# A nanobody against a DUF2845 domain-containing protein

The binder covers a patch of strands and an adjoining loop on a DUF2845 domain-containing protein from Gammaproteobacteria. This surface mixes aliphatic and aromatic side chains with charged ones.

Target sequence: MRHLVCTALLLASTLANAQSLECYSSERFGTELLKVGDSERAVIEKEPDREVQLETIFGGAAGYRYDFYKRNRTIQVYVRHGVIIRICRVPD

Starting nanobody: QVQLVESGGGLVQAGGSLRLSCTASGYTLSSYFKAWYRQAPGKERELVAAISPDGKTKYADSVKGRFTISRDNTKNTVSLQMDSLKPEDTAVYYCNAPEDEIVEYPGREFWGQGTQVTVSS

Folding the sequences together gives this model.
């Protein structure tokens, strides 16, 4: 099961922290803030730990997700058409 | 709360046909994408067919020409017509309704509980 938190079949290994998955309009990186609507360049300048190419259900390219590994969470920054469209915190 | 309910699964001989149906209860999902996934024992879940709100479709190569996805927004239903069934089509089939076309995007998404399809040789 690789589906998002909205699938009943994801009863999995994150039971204790499932309720802490949250998405925001902004996230702080050091002294700077990344916001929905900011450029992809601003994300890359923060040196993400992982880059994942996103696909549509129809098989086409759909931008990128950039992952930032923090102490006990991962910040996921979704980019499409060169701008941030969503920022989420995922418990590790 | 929205529930997706699959029906139409069962046992069929190779070469036969089945029609799966998935109906959303409680709320219309006409602006949502619809998809059928399947998972056979010991295998990863795979996309079988998808359809956009405006009718664009995609099929897995293994089912092209044999399966047809369709939607009826008046009945809040998505269907999968499965013809020329093969033993390799044996799996649990899941209905899926994501709000966004991006795979694994954190957004509203609904899943059915699954319906078994078994194709005997």
């Amino acid at each position: 099961m690789r589906h998002l938190v909205c699938t009943a079949l994801l009863l999995a290994s994150t039971l204790a922290n499932a309720q802490s998955l949250e998405c925001y309009s902004s996230e702080r990186f050091g002294t700077e803030l990344l916001k929905v609507g900011d450029s992809e360049r601003a994300v890359i300048e923060k040196e993400p730990d992982r880059e994942v190419q996103l696909e549509t259900i129809f098989g086409g390219a759909a931008g990128y997700r950039y992952d930032f590994y923090k102490r006990n969470r991962t910040i996921q920054v979704y980019v499409r058409h060169g701008v941030i469209i969503r920022i989420c915190r995922v418990p590790d | 709360q929205v529930q997706l309910v699959e029906s139409g699964g069962g046992l069929v001989q190779a070469g036969g046909s089945l029609r799966l149906s998935c109906t959303a209860s409680g709320y219309t999902l006409s602006s949502y994408f619809k998809a059928w996934y399947r998972q056979a024992p010991g295998k990863e879940r795979e996309l079988v067919a998808a359809i956009s709100p405006d009718g664009k479709t995609k099929y897995a190569d293994s089912v092209k020409g044999r399966f047809t996805i369709s939607r009826d927004n008046t009945k809040n239903t998505v269907s999968l017509q499965m013809d020329s069934l093969k033993p390799e089509d044996t799996a649990v089939y899941y209905c899926n309704a994501p709000e966004d076309e991006i795979v694994e995007y954190p957004g509203r998404e609904f899943w059915g509980q699954g319906t078994q399809v078994t194709v005997s040789s």

Numbering runs sequentially along each chain and follows no antibody scheme. All structures and binding outcomes here are computational estimates, and none has been measured. Each candidate is built on, and compared with, the best design so far, called the reference.

## 1. Binder positions 56, 101 and 109

When you put Lys56 to Ile, Glu101 to Tyr and Glu109 to Val into the binder, predicted affinity falls sharply. No reliable pose emerges. In the reference, Lys56 in CDR2 rests on target Phe58, while Glu109 in CDR3 only grazes the target. Glu101, also in CDR3, forms a salt bridge with target Arg80. Losing that charge is a plausible cause, but the mutations cannot be separated here.

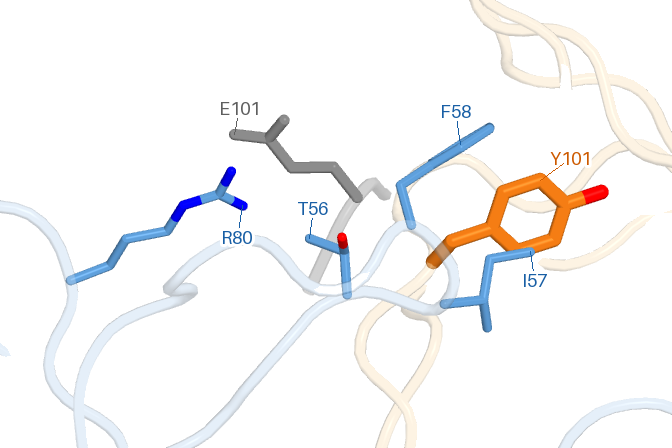
Glu101 to Tyr near target Thr56, Ile57, Phe58 and Arg80, with the old side chain gray, the new one orange and target residues blue. The close-ups each come from a single predicted structure, whose polar contacts are dashed; some don't hold up in repeat predictions, and the text doesn't count them.

## 2. Binder position 103

Val103 to Ile leaves predicted binding about level with the reference. This CDR3 residue keeps its backbone hydrogen bond to target Glu55 and its packing against Thr56 and Ile57, and now packs against Glu55 too. Target Ile57 gains contact with binder Phe33 but loses binder Leu47. The reference stays.

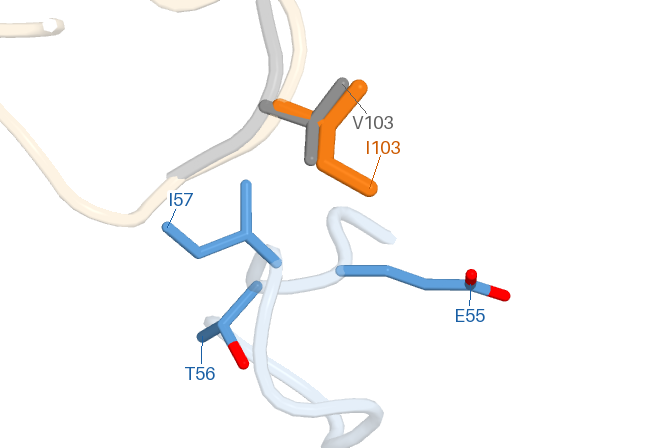
Val103 to Ile beside target Glu55, Thr56 and Ile57.

## 3. Binder position 101

With the reference as the baseline, Glu101 to Thr greatly lowers predicted affinity. The binder can no longer be placed with confidence. Glutamate lies against target Thr56, bonds backbone to backbone with Ile57 and pairs with Arg80. Threonine could offer the same backbone, so the missing carboxylate is the likely problem.

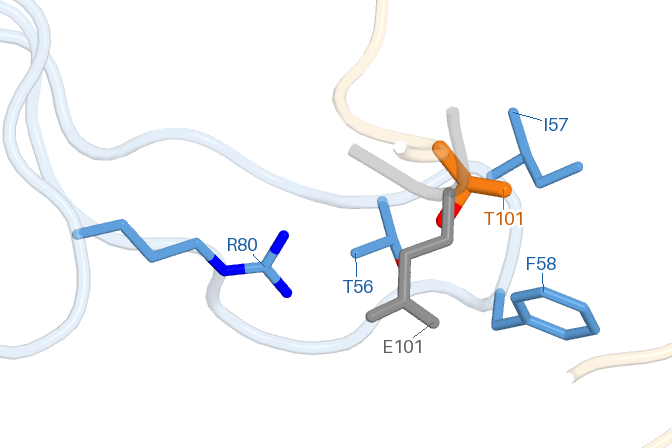
Glu101 to Thr near target Thr56, Ile57, Phe58 and Arg80.

## 4. Binder position 58

The computed binding call for Lys58 to His is a gain. Both CDR2 side chains pack against target Phe58 and hydrogen-bond to its backbone, but a flat imidazole may suit the aromatic neighbor better than a flexible lysine. Binder Phe33 also picks up target Ile57, and binder Glu101 picks up Phe58. This candidate becomes the reference.

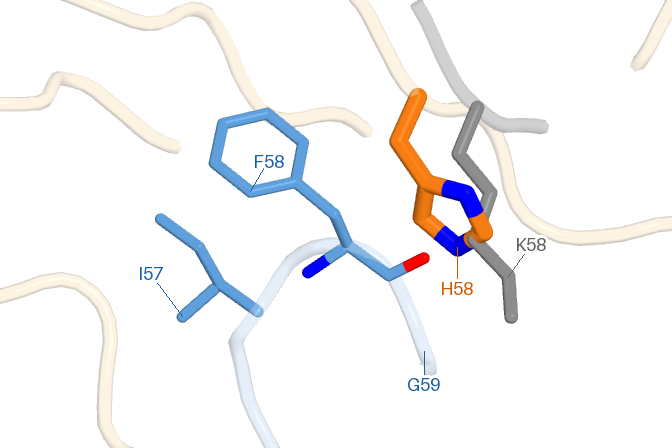
Lys58 to His beside target Ile57, Phe58 and Gly59.

## 5. Binder position 103

Val103 to Ile, now alongside His58, likely makes a tighter binder than the reference, according to the prediction. Isoleucine again retains valine's contacts and adds packing against target Glu55. This time binder Leu47 does not lose target Ile57, which may explain why the extra carbon helps in this background. Ile103 is carried forward.

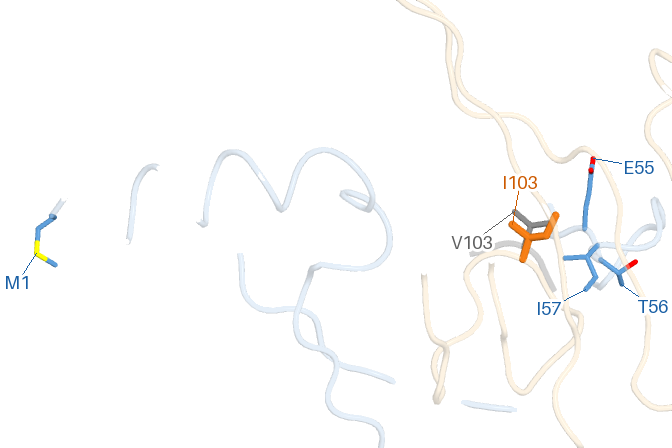
Val103 to Ile with target Glu55, Thr56 and Ile57.

## 6. Binder position 105

When you put Tyr105 to Gly into CDR3, modelled affinity drops steeply. Tyrosine lies across target Tyr78, Ile85 and Arg86, whereas glycine scarcely reaches Tyr78. The pose moves, and binder Ala50, Ile102 and Pro106 lose target Phe58, Arg80 and Leu21, respectively. The ring probably both covers the strands and steadies the loop.

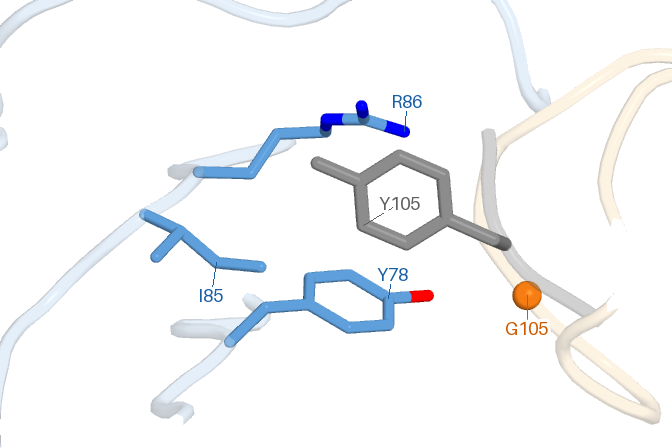
Tyr105 to Gly near target Tyr78, Ile85 and Arg86.

## 7. Binder position 101

Glu101 to Asn is a large predicted regression from the reference. It yields no trustworthy pose. Asparagine can form hydrogen bonds but cannot replace the salt bridge to target Arg80, which suggests that polarity alone is not enough here.

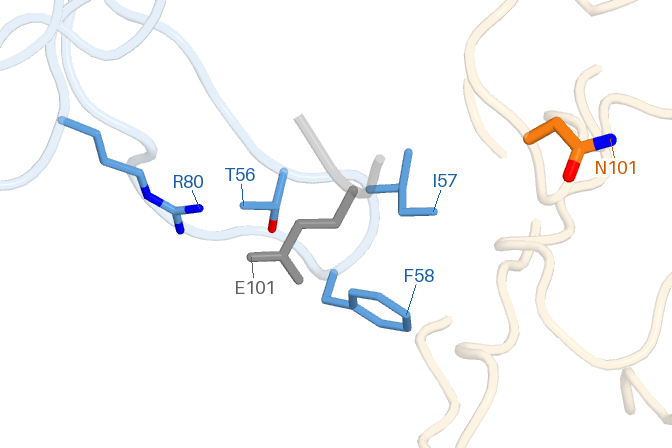
Glu101 to Asn, laid onto the earlier design's pose, near target Thr56, Ile57, Phe58 and Arg80.

## 8. Binder positions 101, 102 and 106

Against the reference, Glu101 to Leu, Ile102 to Asp and Pro106 to Trp together lower predicted affinity by a wide margin. The pose is uncertain. The set removes the acid facing target Arg80, puts a charge where isoleucine packs against target Leu54, Ala62 and Arg80, and adds bulk where proline meets target Leu21, Cys23, Tyr78 and Cys88. Any of these could contribute.

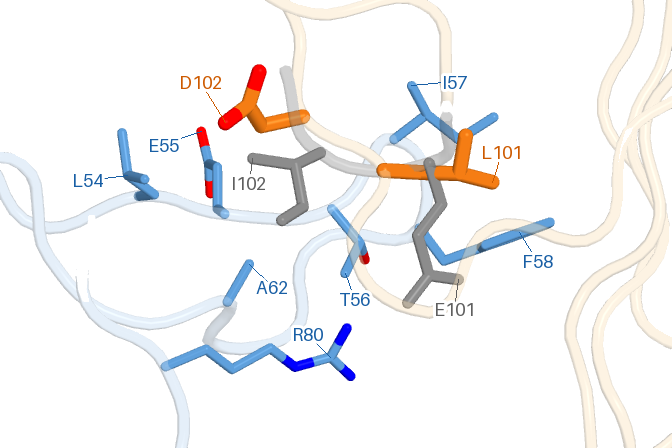
Ile102 to Asp and Glu101 to Leu near target Leu54, Thr56, Ala62 and Arg80.

## 9. Binder position 52

The computed call for Ser52 to Leu is a heavy loss. The small CDR2 serine sits against target Phe58, and with leucine no dependable pose is found. Although leucine generally suits an aromatic partner, there may be no room for it here.

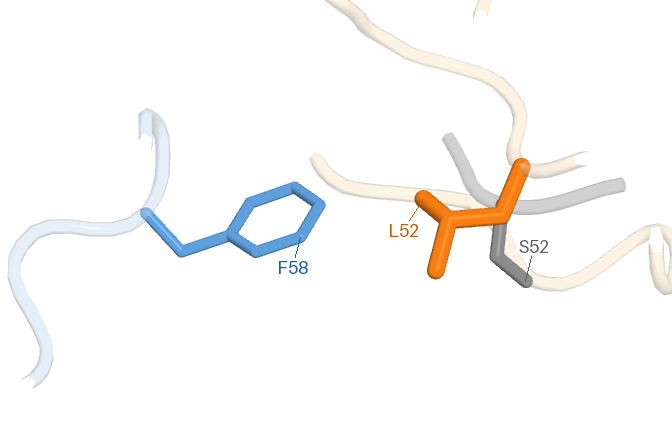
Ser52 to Leu beside target Phe58.

## 10. Binder positions 33, 56 and 100

Phe33 to Tyr, Lys56 to Arg and Asp100 to Ser together make a binder that is predicted to be tighter. Tyr33 in CDR1 keeps phenylalanine's contacts with target Ile57 and Phe58. Arg56 settles against Phe58, which lysine only brushes in the reference, perhaps because a flat guanidinium suits the ring. Position 100 has no stable target contact either way. The pose shifts, and no single mutation can take the credit. All three are carried forward.

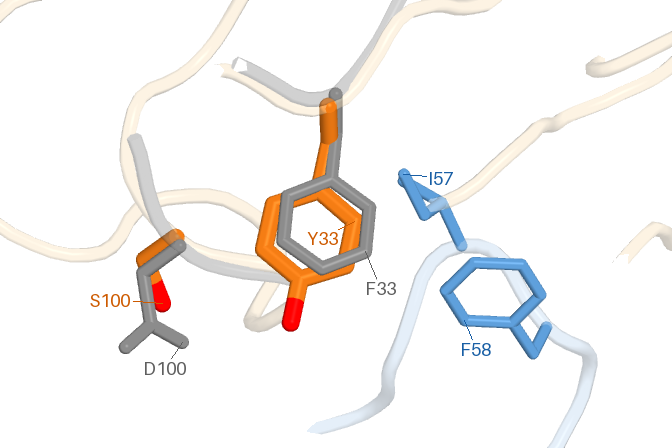
Phe33 to Tyr and Asp100 to Ser, with target Ile57 and Phe58.

## 11. Binder position 51

When you put Ile51 to Val into CDR2, predicted affinity holds. Either side chain makes only glancing contact with target Phe58, so trimming a carbon appears to matter little. The reference keeps isoleucine.

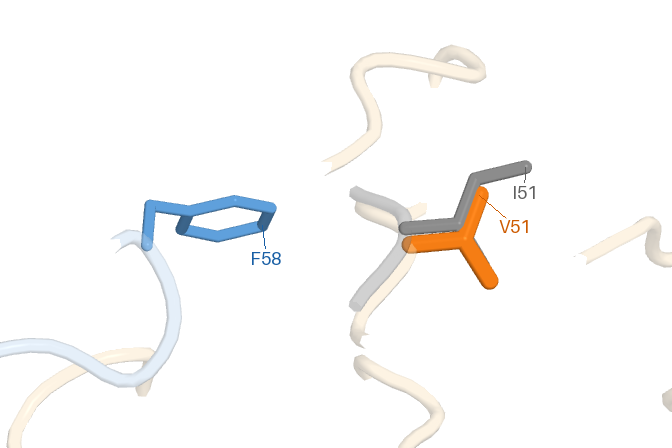
Ile51 to Val near target Phe58.

## 12. Binder position 98

Pro98 to Trp is a major regression in predicted binding. Neither residue holds a steady contact with the target, so direct contacts do not explain it. Binder Ile102 does lose target Arg80, hinting that proline helps set the shape of CDR3.

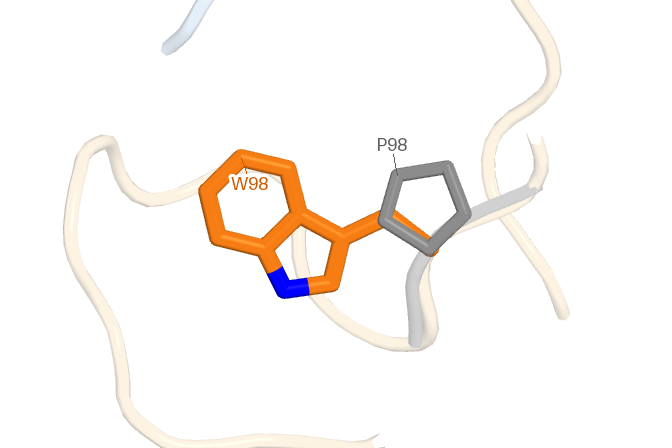
Pro98 to Trp, with the old binder laid onto the new pose and no target residue close enough to draw.

## 13. Binder positions 98, 102 and 103

Relative to the reference, Pro98 to Ala, Ile102 to Val and Ile103 to Thr greatly reduce predicted affinity. Position 98 still has no lasting target contact. Val102 keeps target Leu54 and Ala62 but misses Arg80. Thr103 adds a hydrogen bond to the backbone of target Glu55 but stops packing against Glu55 and Thr56, and the pose shifts. Thinner packing or a looser loop could be responsible.

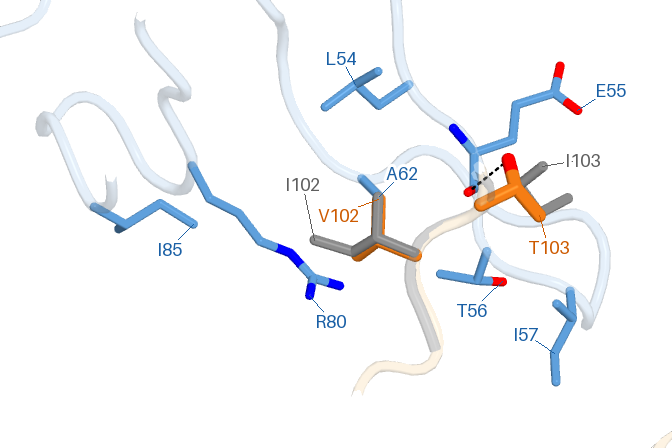
Ile102 to Val and Ile103 to Thr near target Leu54, Glu55, Thr56, Ile57, Ala62 and Arg80.

## 14. Binder positions 51, 52 and 101

The modelled call for Ile51 to Met, Ser52 to Tyr and Glu101 to Ile is a large loss. No convincing pose forms. Ile51 has little contact to lose, but the other mutations add bulk beside target Phe58 and remove the partner of target Arg80. Both echo earlier single-mutation losses, though their shares are unknown.

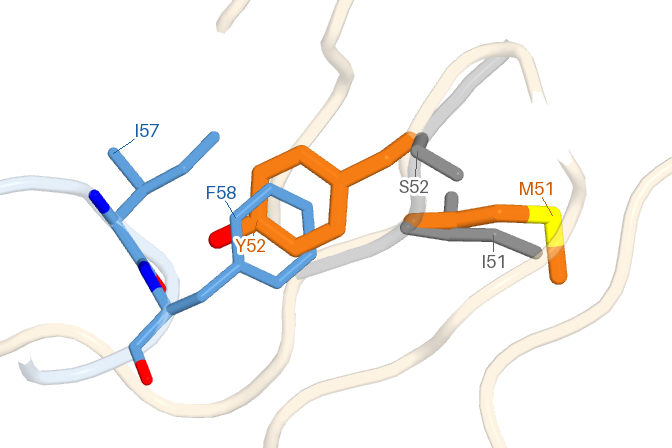
Ser52 to Tyr and Ile51 to Met, laid onto the earlier design's pose, near target Ile57 and Phe58.

## 15. Binder position 103

Ile103 to His is expected to make a much looser binder. Histidine keeps the backbone bond to target Glu55 and the packing against Glu55, Thr56 and Ile57, so the contacts leave the drop unexplained. A branched aliphatic side chain may fit here better than a polar ring.

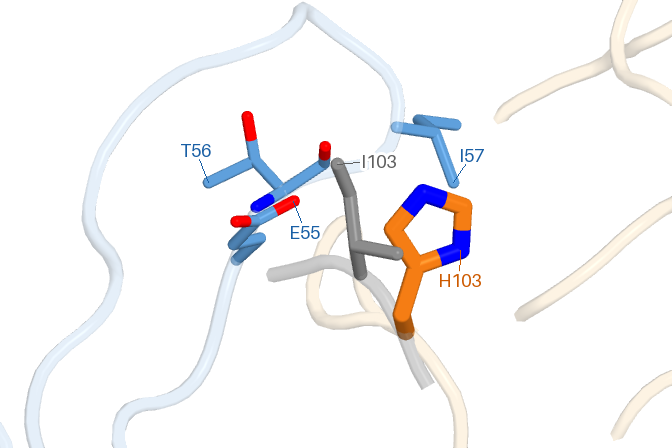
Ile103 to His beside target Glu55, Thr56 and Ile57.

## 16. Binder positions 54, 101 and 104

When you put Asp54 to Gly, Glu101 to Asp and Glu104 to Gly into the binder, predicted affinity rises. The shorter Asp101 preserves the salt bridge with target Arg80 and the backbone bond to Ile57, and adds hydrogen bonding to Thr56. Before and after, binder position 54 has no steady contact and position 104 only skims target Tyr78. The pose shifts, and binder Tyr33, Ile102 and Tyr105 lose target Ile57, Ala62 and Ile85, respectively. The new hydrogen bonding may outweigh those losses, but the glycines could also contribute. All three mutations enter the reference.

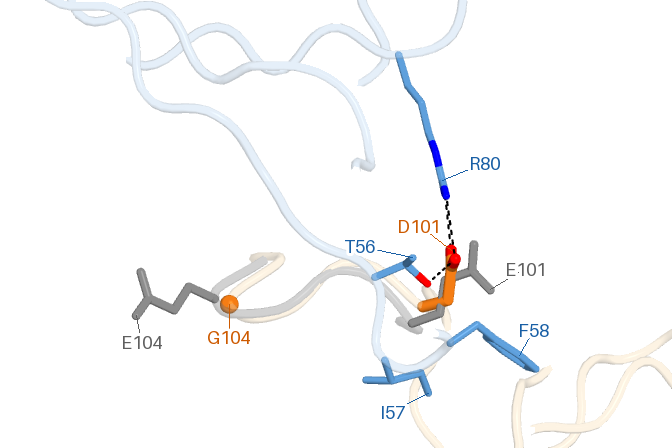
Glu101 to Asp and Glu104 to Gly, with target Thr56, Ile57, Phe58 and Arg80.

## 17. Binder position 106

Pro106 to Arg brings essentially no predicted change from the reference. Arginine keeps target Cys23, Tyr78 and Cys88 and the backbone bond to Arg86, while trading Leu21 for Val90. New hydrogen bonds link binder Arg106 and Gly104 to target Tyr78, and binder Tyr105 to Arg86. Losing proline's rigidity may offset them. Proline stays.

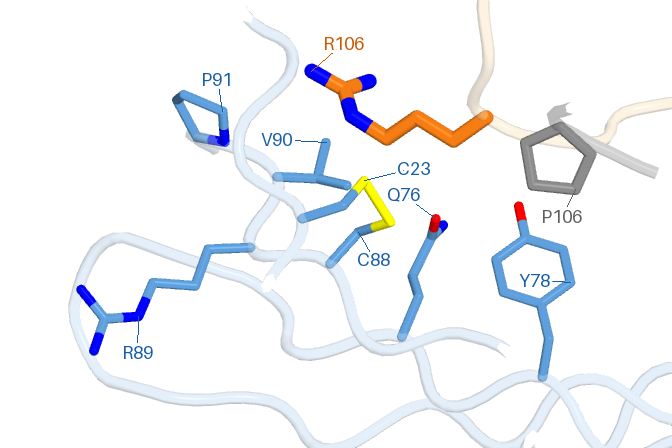
Pro106 to Arg near target Cys23, Tyr78, Cys88 and Val90.

## The resulting design

Candidate 16 is the best overall, with a confidently modelled interface and far better predicted binding than the start. It carries Phe33 to Tyr, Asp54 to Gly, Lys56 to Arg, Lys58 to His, Asp100 to Ser, Glu101 to Asp, Val103 to Ile and Glu104 to Gly.

Final sequence: QVQLVESGGGLVQAGGSLRLSCTASGYTLSSYYKAWYRQAPGKERELVAAISPGGRTHYADSVKGRFTISRDNTKNTVSLQMDSLKPEDTAVYYCNAPESDIIGYPGREFWGQGTQVTVSS

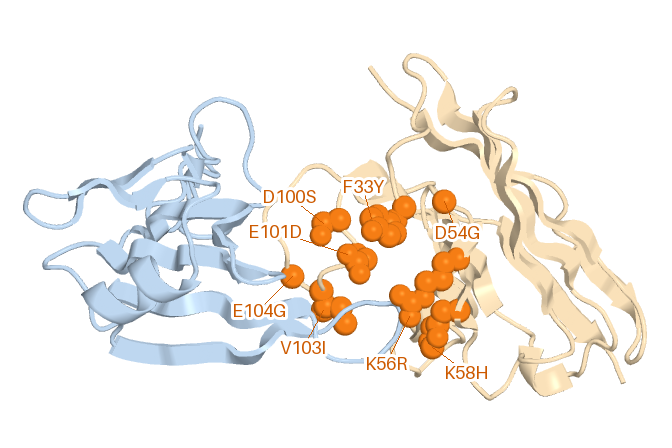
The final complex, with the target pale blue, the binder pale orange and side chains that differ from the start as orange spheres.

## What this target wants from a binder

Around target Ile57 and Phe58, the predictions favor a close-fitting cradle of binder Tyr33, Leu47, Ala50, Ser52, Arg56 and His58, with position 52 kept small. Opposite target Arg80, they favor an acid at binder position 101, either glutamate or aspartate.

Along the target's strands, they favor aliphatic side chains at binder positions 102 and 103, with isoleucine at both in the best design, and backbone pairing from 103 to target Glu55. Binder position 105 does far better with tyrosine than glycine, while 106 accepts proline or arginine.

The predictions argue against neutralizing binder position 101, enlarging 52, stripping the ring from 105, placing histidine at 103 or replacing Pro98, even though that proline has no steady contact with the target.